Designing a nanobody against ketosteroid isomerase

The target is a ketosteroid isomerase from Niastella yeongjuensis, or possibly one domain of it. The site spans several strands, their neighbouring loops and part of a helix.

Target sequence: MLKNQALIKLAYVAFNARNIDAILEVMHPEVKWPMAWGGGYANGHDEVRDYWEKQWKELDPHVTPVGFRERENGTLEVEVAQLVKDLAGNILFDGKVFHVYVINDGLLQRMEIEQ

Starting nanobody: QVQLVESGGGLVQAGGSLRLSCAASGRTVNIFNMGWFRQAPGKEREIVGAINLLFGSTYYADSVRGRVTISRDYAQNTVYLQMNSLKPEDTAVYYCAASRSLIRDEDIRESDFDYWGQGTQVTVSS

Predicted structure:
Amino acid sequence: MLKNQALIKLAYVAFNARNIDAILEVMHPEVKWPMAWGGGYANGHDEVRDYWEKQWKELDPHVTPVGFRERENGTLEVEVAQLVKDLAGNILFDGKVFHVYVINDGLLQRMEIEQ
Amino acid sequence: QVQLVESGGGLVQAGGSLRLSCAASGRTVNIFNMGWFRQAPGKEREIVGAINLLFGSTYYADSVRGRVTISRDYAQNTVYLQMNSLKPEDTAVYYCAASRSLIRDEDIRESDFDYWGQGTQVTVSS
């Protein structure tokens, strides 16, 4: 529980700093990271890197964990304050979402975004 | 409330191109998705494509894949649909739509969208 929370906090700090290499170091090689449509997930490190590099060309997202809860199925739920701006600083999204993680071998294996 | 206004429709010859615009105004913060639907005469309204702000990803229906591109101008609060290699079967009223709900299913439906524009006519002649 606490080790997994620290892992996720590190990933969010790295994400907010745009440090892809640091984020990928805490991700399982077979990670499944959500993309909305068109296939559902970025699979593995290369697809996750490509996905975020494309995203950051147009969007400036920032994620802040504000709560952690272990679900009965063993997944770790993170309550997230998410702020998304465009590159000019206009706010596009400012609200709460949930990130639900599957963690295997001390690495982030899969995440789901829920409202 | 969010208001959506489409523009850029018109008459174009087969093989041509058009760029549709959708200007959003009002309370536009926390829109997760924006998209384009179309309705041909005598048919049900169908998805053309969409863009997701949270993931930054785009979706395109198979009937238009490779021929359309959705983009966004954040400064003007506008979404564009660039349509190329137009065919007579692309003739329809095109509607802009927006959603505050997270949509992850590949089976995107009009019920997934909360706000709708009035539509703009696109006519493709042979």
């Amino acid at each position: 529980m606490l080790k997994n929370q620290a892992l996720i906090k590190l990933a969010y700090v790295a994400f907010n700093a745009r440090n892809i290499d640091a984020i990928l170091e805490v991700m399982h090689p077979e990670v499944k990271w959500p993309m909305a449509w068109g296939g559902g997930y970025a699979n593995g490190h290369d697809e996750v890197r490509d996905y975020w590099e494309k995203q950051w060309k147009e969007l400036d997202p920032h994620v802040t964990p504000v709560g952690f809860r272990e679900r009965e199925n063993g997944t770790l739920e993170v309550e997230v304050a998410q702020l998304v701006k465009d590159l000019a600083g206009n706010i596009l999204f400012d609200g709460k979402v949930f990130h639900v993680y599957v963690i295997n071998d001390g690495l982030l294996q899969r995440m789901e975004i829920e409202q | 409330q969010v208001q959506l206004v489409e523009s850029g429709g018109g008459l174009v010859q087969a093989g041509g191109s058009l760029r549709l615009s959708c200007a959003a105004s009002g309370r536009t913060v926390n829109i997760f998705n924006m998209g384009w639907f179309r309705q041909a005469p005598g048919k049900e309204r169908e998805i053309v494509g969409a863009i997701n702000l949270l993931f930054g990803s785009t979706y395109y229906a198979d009937s238009v894949r490779g021929r359309v591109t959705i983009s966004r101008d954040y400064a003007q609060n506008t979404v564009y649909l660039q349509m190329n290699s137009l065919k007579p079967e692309d003739t329809a009223v095109y509607y802009c739509a927006a959603s505050r709900s997270l949509i992850r299913d590949e089976d995107i439906r009009e019920s997934d969208f909360d706000y709708w524009g009035q539509g703009t006519q696109v006519t493709v002649s042979s």

Every structure and binding effect here is a computed estimate, presumably reasonable but never measured. Numbering runs sequentially along each chain and follows no antibody scheme.

In the starting model, the nanobody's first binding loop, CDR1, lies along target residues I91 to D94. CDR2 reaches target Y51, Q55 and Q82, and CDR3 meets the target chain's end, E112 to Q115. All three also touch target W37, in a loop. Each trial mutates the best design so far, called the incumbent, and is compared with it.

What does R100S do in CDR3? It is predicted to impair binding severely. R100 hydrogen-bonds through its backbone to target Q115, whereas the mutant cannot be placed reliably on the target. Serine has the same backbone groups, so that contact alone does not explain the loss.

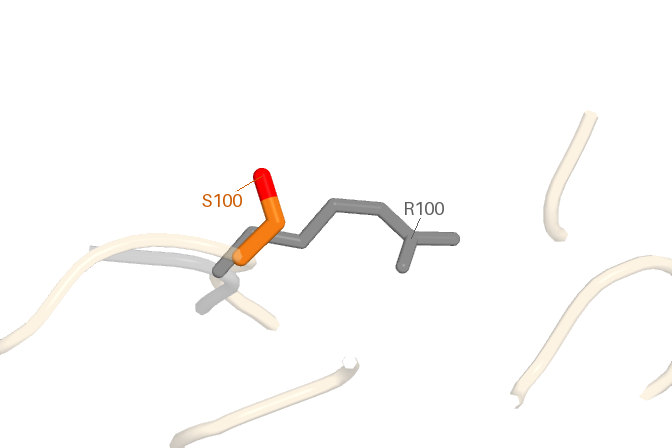
R100S, with no target residue near enough to draw; close-ups show the old side chain in gray, the new in orange and target residues in blue. Each close-up shows one of several predicted models, with close polar atoms joined by dashes; the text counts only contacts that most of the models share.

How does N33F fare in CDR1? Computed binding drops sharply. N33 rests against target W37, and with phenylalanine there the model finds no dependable arrangement. Aromatic rings can stack favorably, but there is probably no room for another here.

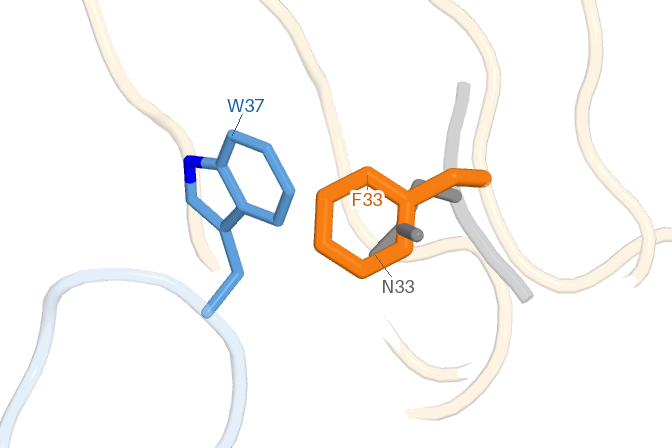
N33F beside target W37.

What follows from N52L in CDR2? The modelled interaction is about as strong as before, so the incumbent stays. N52 touches target A36 and W37, while leucine keeps only W37. Elsewhere, binder R104 gains a hydrogen bond with target G38, backbone to backbone. The asparagine amide appears dispensable.

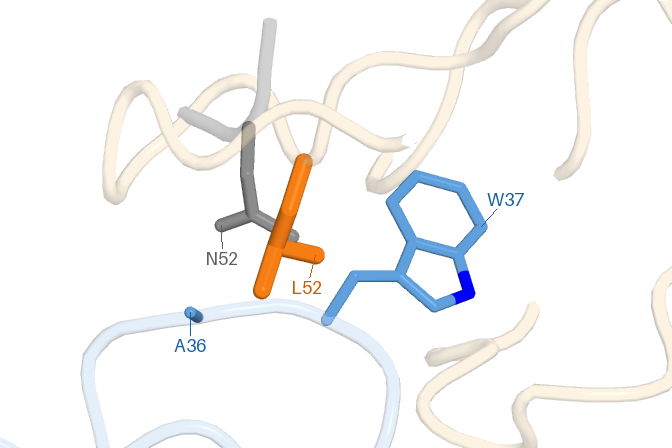
N52L with target A36 and W37.

Does Y59Q, also in CDR2, change anything? It is expected to hurt binding. Y59 lies against target W37, and the glutamine variant has no trustworthy placement. A flexible polar chain is probably a poor substitute for a broad ring next to tryptophan.

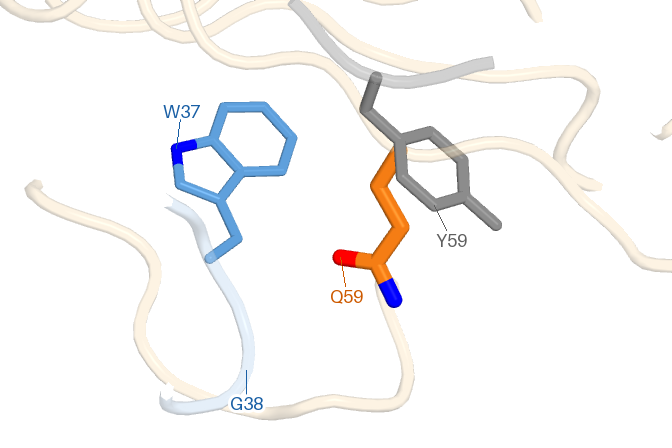
Y59Q with target W37 and G38.

What about A50I in CDR2? The modelled interaction gets weaker. Both alanine and isoleucine touch target W37, so the added hydrophobic bulk reaches no new partner and may crowd the existing one.

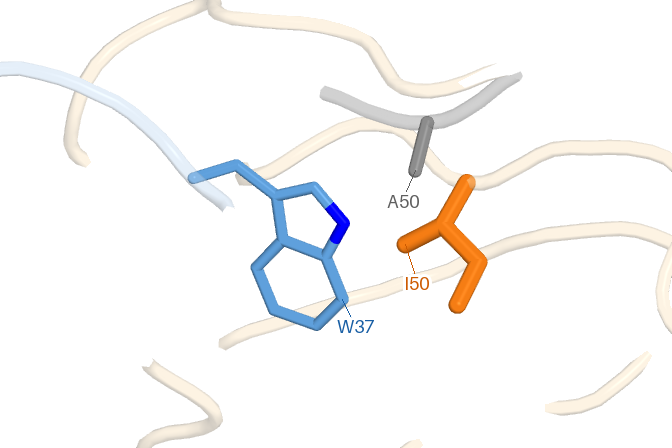
A50I next to target W37.

How does the design respond to I108V in CDR3? Computed binding goes down. Valine keeps isoleucine's contact with target W37 but, being a carbon shorter, may fit less snugly. A new salt bridge from binder R72 to target E58 does not make up the difference.

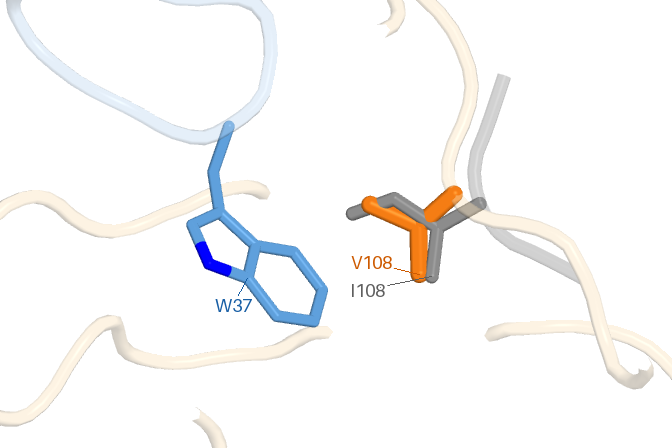
I108V alongside target W37.

What is the effect of D107E, one position away? Predicted binding is essentially unchanged, and the mutation is not kept. Neither acidic side chain makes lasting contact with the target, which fits the lack of an effect.

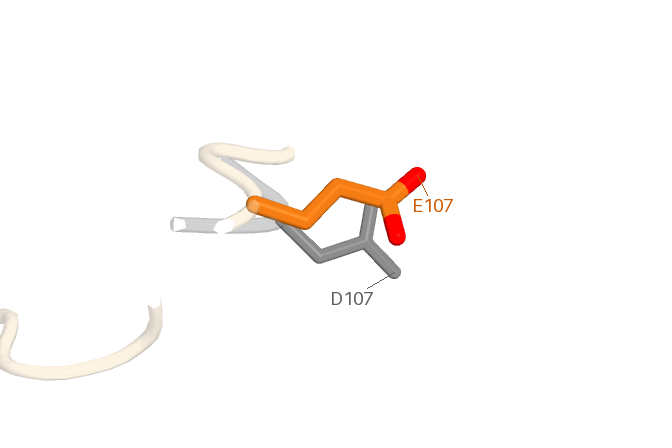
D107E, with no target residue close enough to show.

What happens with N30D in CDR1? It is expected to hurt binding badly. N30 pairs its backbone with that of target L92, leans on F93 and hydrogen-bonds to the backbone of D94. The mutant's position on the target is uncertain. Aspartate has nearly the same shape, but it lacks the amide's hydrogen-bond donor and brings negative charge near target D94, and either difference could be responsible.

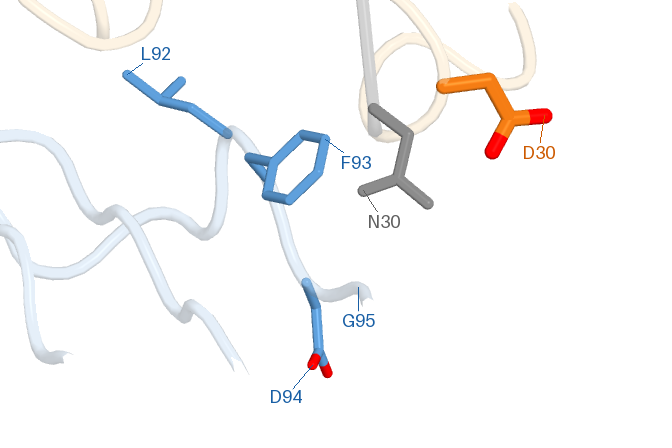
N30D laid onto the incumbent's pose, with target L92, F93, D94 and G95.

Where does I103W in CDR3 lead? The modelled interaction becomes far weaker. I103 sits against target W37, and the tryptophan variant yields no convincing complex. Its rigid double ring is probably too large for the space isoleucine fills.

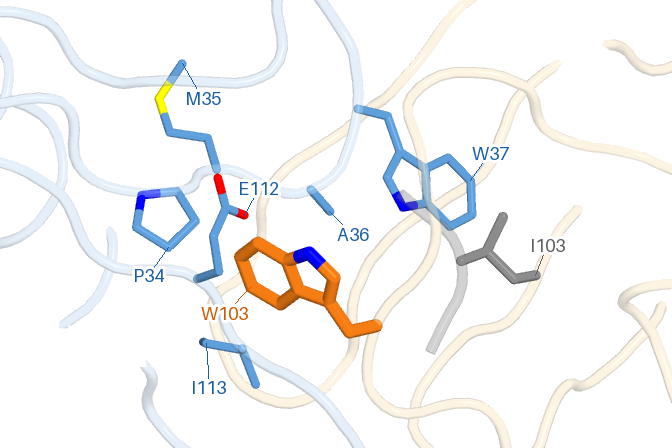
I103W overlaid on the incumbent's pose, with target P34 to W37, E112 and I113.

And I108F in the same loop? Computed binding falls steeply. Isoleucine's contact with target W37 gives way to a complex too uncertain to interpret. Together with the valine result, this suggests a close fit that tolerates neither trimming nor enlargement.

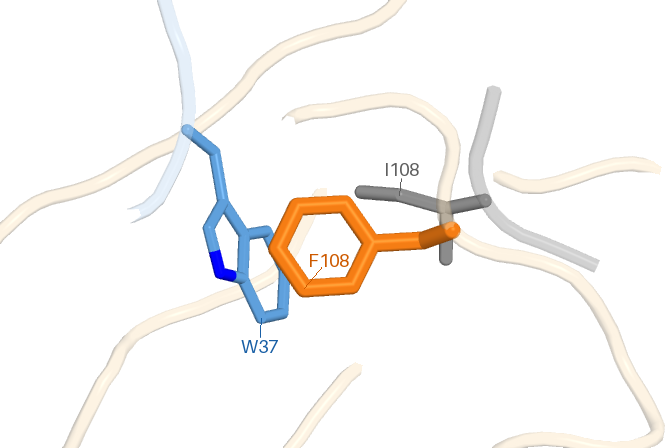
I108F placed on the incumbent's pose, beside target W37.

What comes of N33W in CDR1? It is predicted to impair binding greatly. Asparagine touches target W37, but with tryptophan the nanobody has no reliable placement. Both aromatic replacements behave alike, which supports the idea that space is limited.

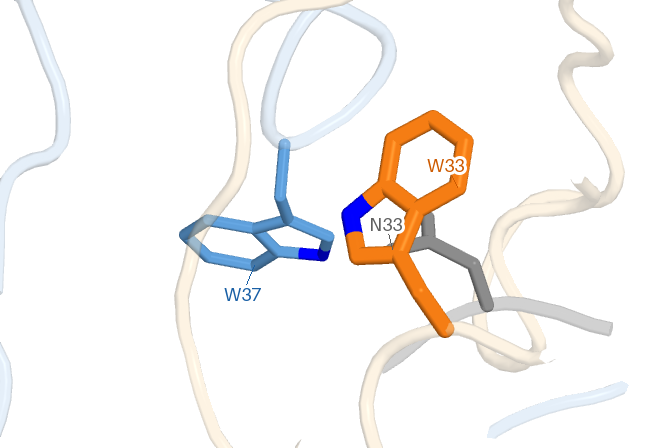
N33W near target W37.

How does F55I play out in CDR2? The modelled interaction weakens drastically. F55 nestles among target P34, A36, Y51 and I113, and its backbone hydrogen-bonds to Y51. No credible arrangement emerges for the mutant. Isoleucine is also hydrophobic, so the ring's reach or flat shape probably matters.

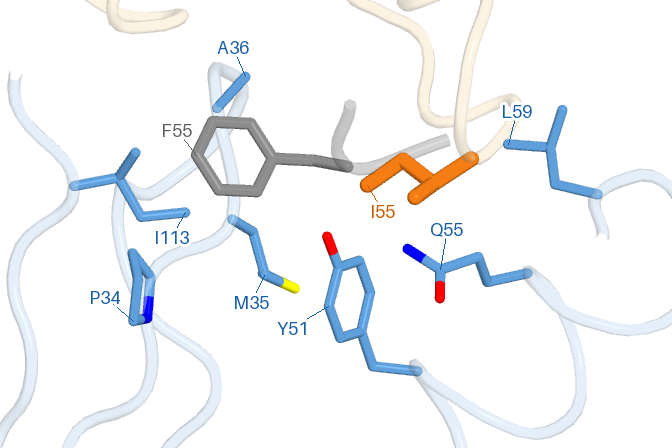
F55I superimposed on the incumbent's pose, with target residues including P34, A36, Y51 and I113.

What does A50L bring to CDR2? A large fall in computed binding. Alanine touches target W37, while the leucine variant cannot be positioned with confidence. As with isoleucine, the likely cause is excess bulk beside the tryptophan. The starting design is still the incumbent.

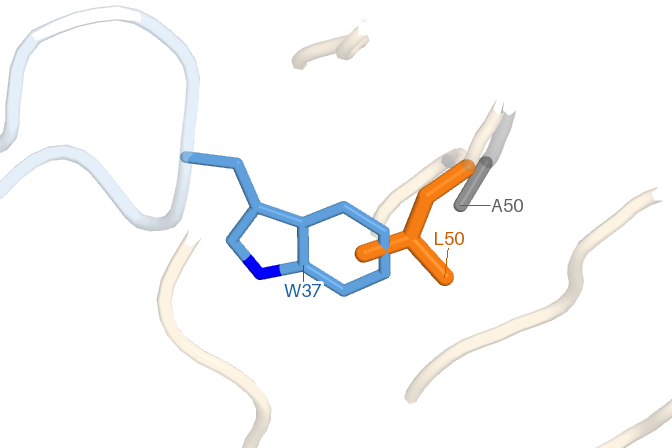
A50L set onto the incumbent's pose, next to target W37.

How does N52S fare in CDR2? It is predicted to improve binding, and the mutant becomes the incumbent. Serine keeps asparagine's contact with target W37 and gives up A36, while binder F55 stops packing against target Y51. Leucine also gave up A36, without benefit, so the contacts do not explain the gain. A smaller side chain may let the loop settle more comfortably.

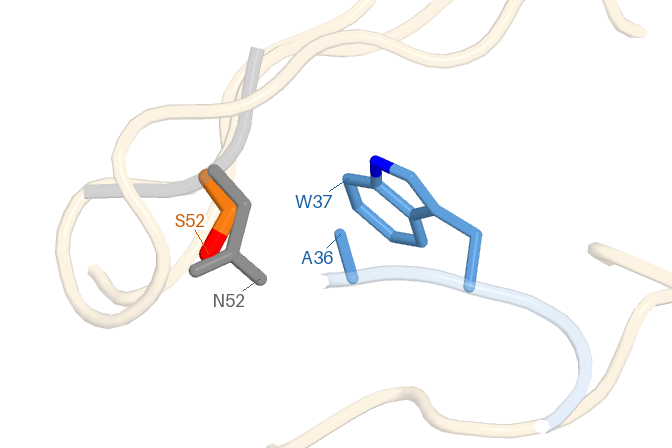
N52S with target A36 and W37.

What happens when L54V is added in CDR2? Computed binding goes up, making N52S/L54V the incumbent. L54 touches target Q82 and hydrogen-bonds through its backbone to Q55, whereas valine rests on target F93, a suitably nonpolar partner. The backbone of binder S57 gains a hydrogen bond to target W37. Meanwhile, binder L53 leaves target L92, and binder F55 loses its contact with target M35 and its backbone bond to Y51. The loop seems to reseat, so the gain may not come from valine's own contact alone.

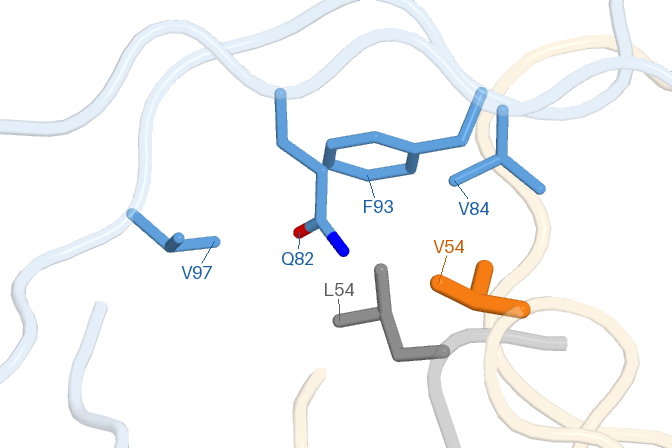
L54V among target Q82, V84, F93 and V97.

What does F55Y do next door? The modelled interaction gets stronger, and the mutation is kept. In the incumbent, F55 touches target A36 and I113, with its backbone now bonded to Q55. Tyrosine retains I113 and Q55, leaves A36, and both packs against and hydrogen-bonds to target Q82. It plausibly preserves the ring that isoleucine lacked while offering a hydroxyl to the glutamine's amide.

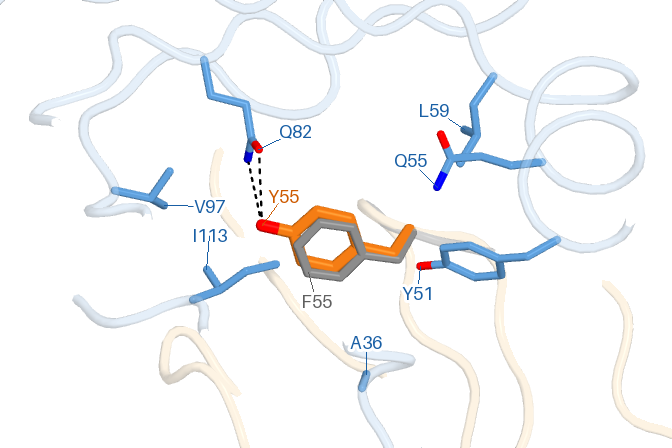
F55Y with target residues including A36, Q55, Q82 and I113.

The best design overall is N52S/L54V/F55Y, with all its mutations in CDR2. Its predicted binding is far stronger than that of the start, and its interface is modelled with confidence.

Final nanobody: QVQLVESGGGLVQAGGSLRLSCAASGRTVNIFNMGWFRQAPGKEREIVGAISLVYGSTYYADSVRGRVTISRDYAQNTVYLQMNSLKPEDTAVYYCAASRSLIRDEDIRESDFDYWGQGTQVTVSS

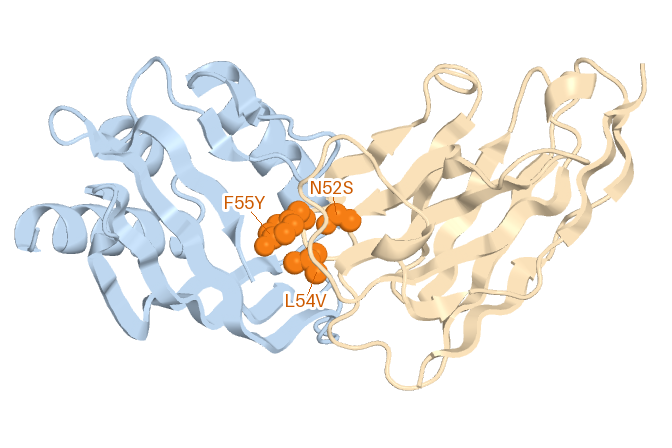
The whole final complex, with the target in pale blue, the binder in pale orange and side chains that differ from the start as orange spheres.

The predictions favor a binder that fits closely around target W37. That means compact side chains at binder N33, A50 and S52, a ring at Y59, and isoleucines at 103 and 108. Along the target's L92 to D94 stretch, they favor a neutral amide at binder position 30 and valine at 54 against target F93. At binder position 55 they prefer an aromatic ring that can also hydrogen-bond to target Q82. Binder R100 is best retained, and its backbone joins that of L102 in holding target Q115. Binder L102 and framework Y74, which meets target E58, L59, D86 and L92, both contribute broad contact, though neither is varied here.

The changes to avoid, by these predictions, are extra bulk at binder positions 33, 50, 103 and 108, a shorter chain at 108, loss of the ring at 55 or 59, and negative charge at 30.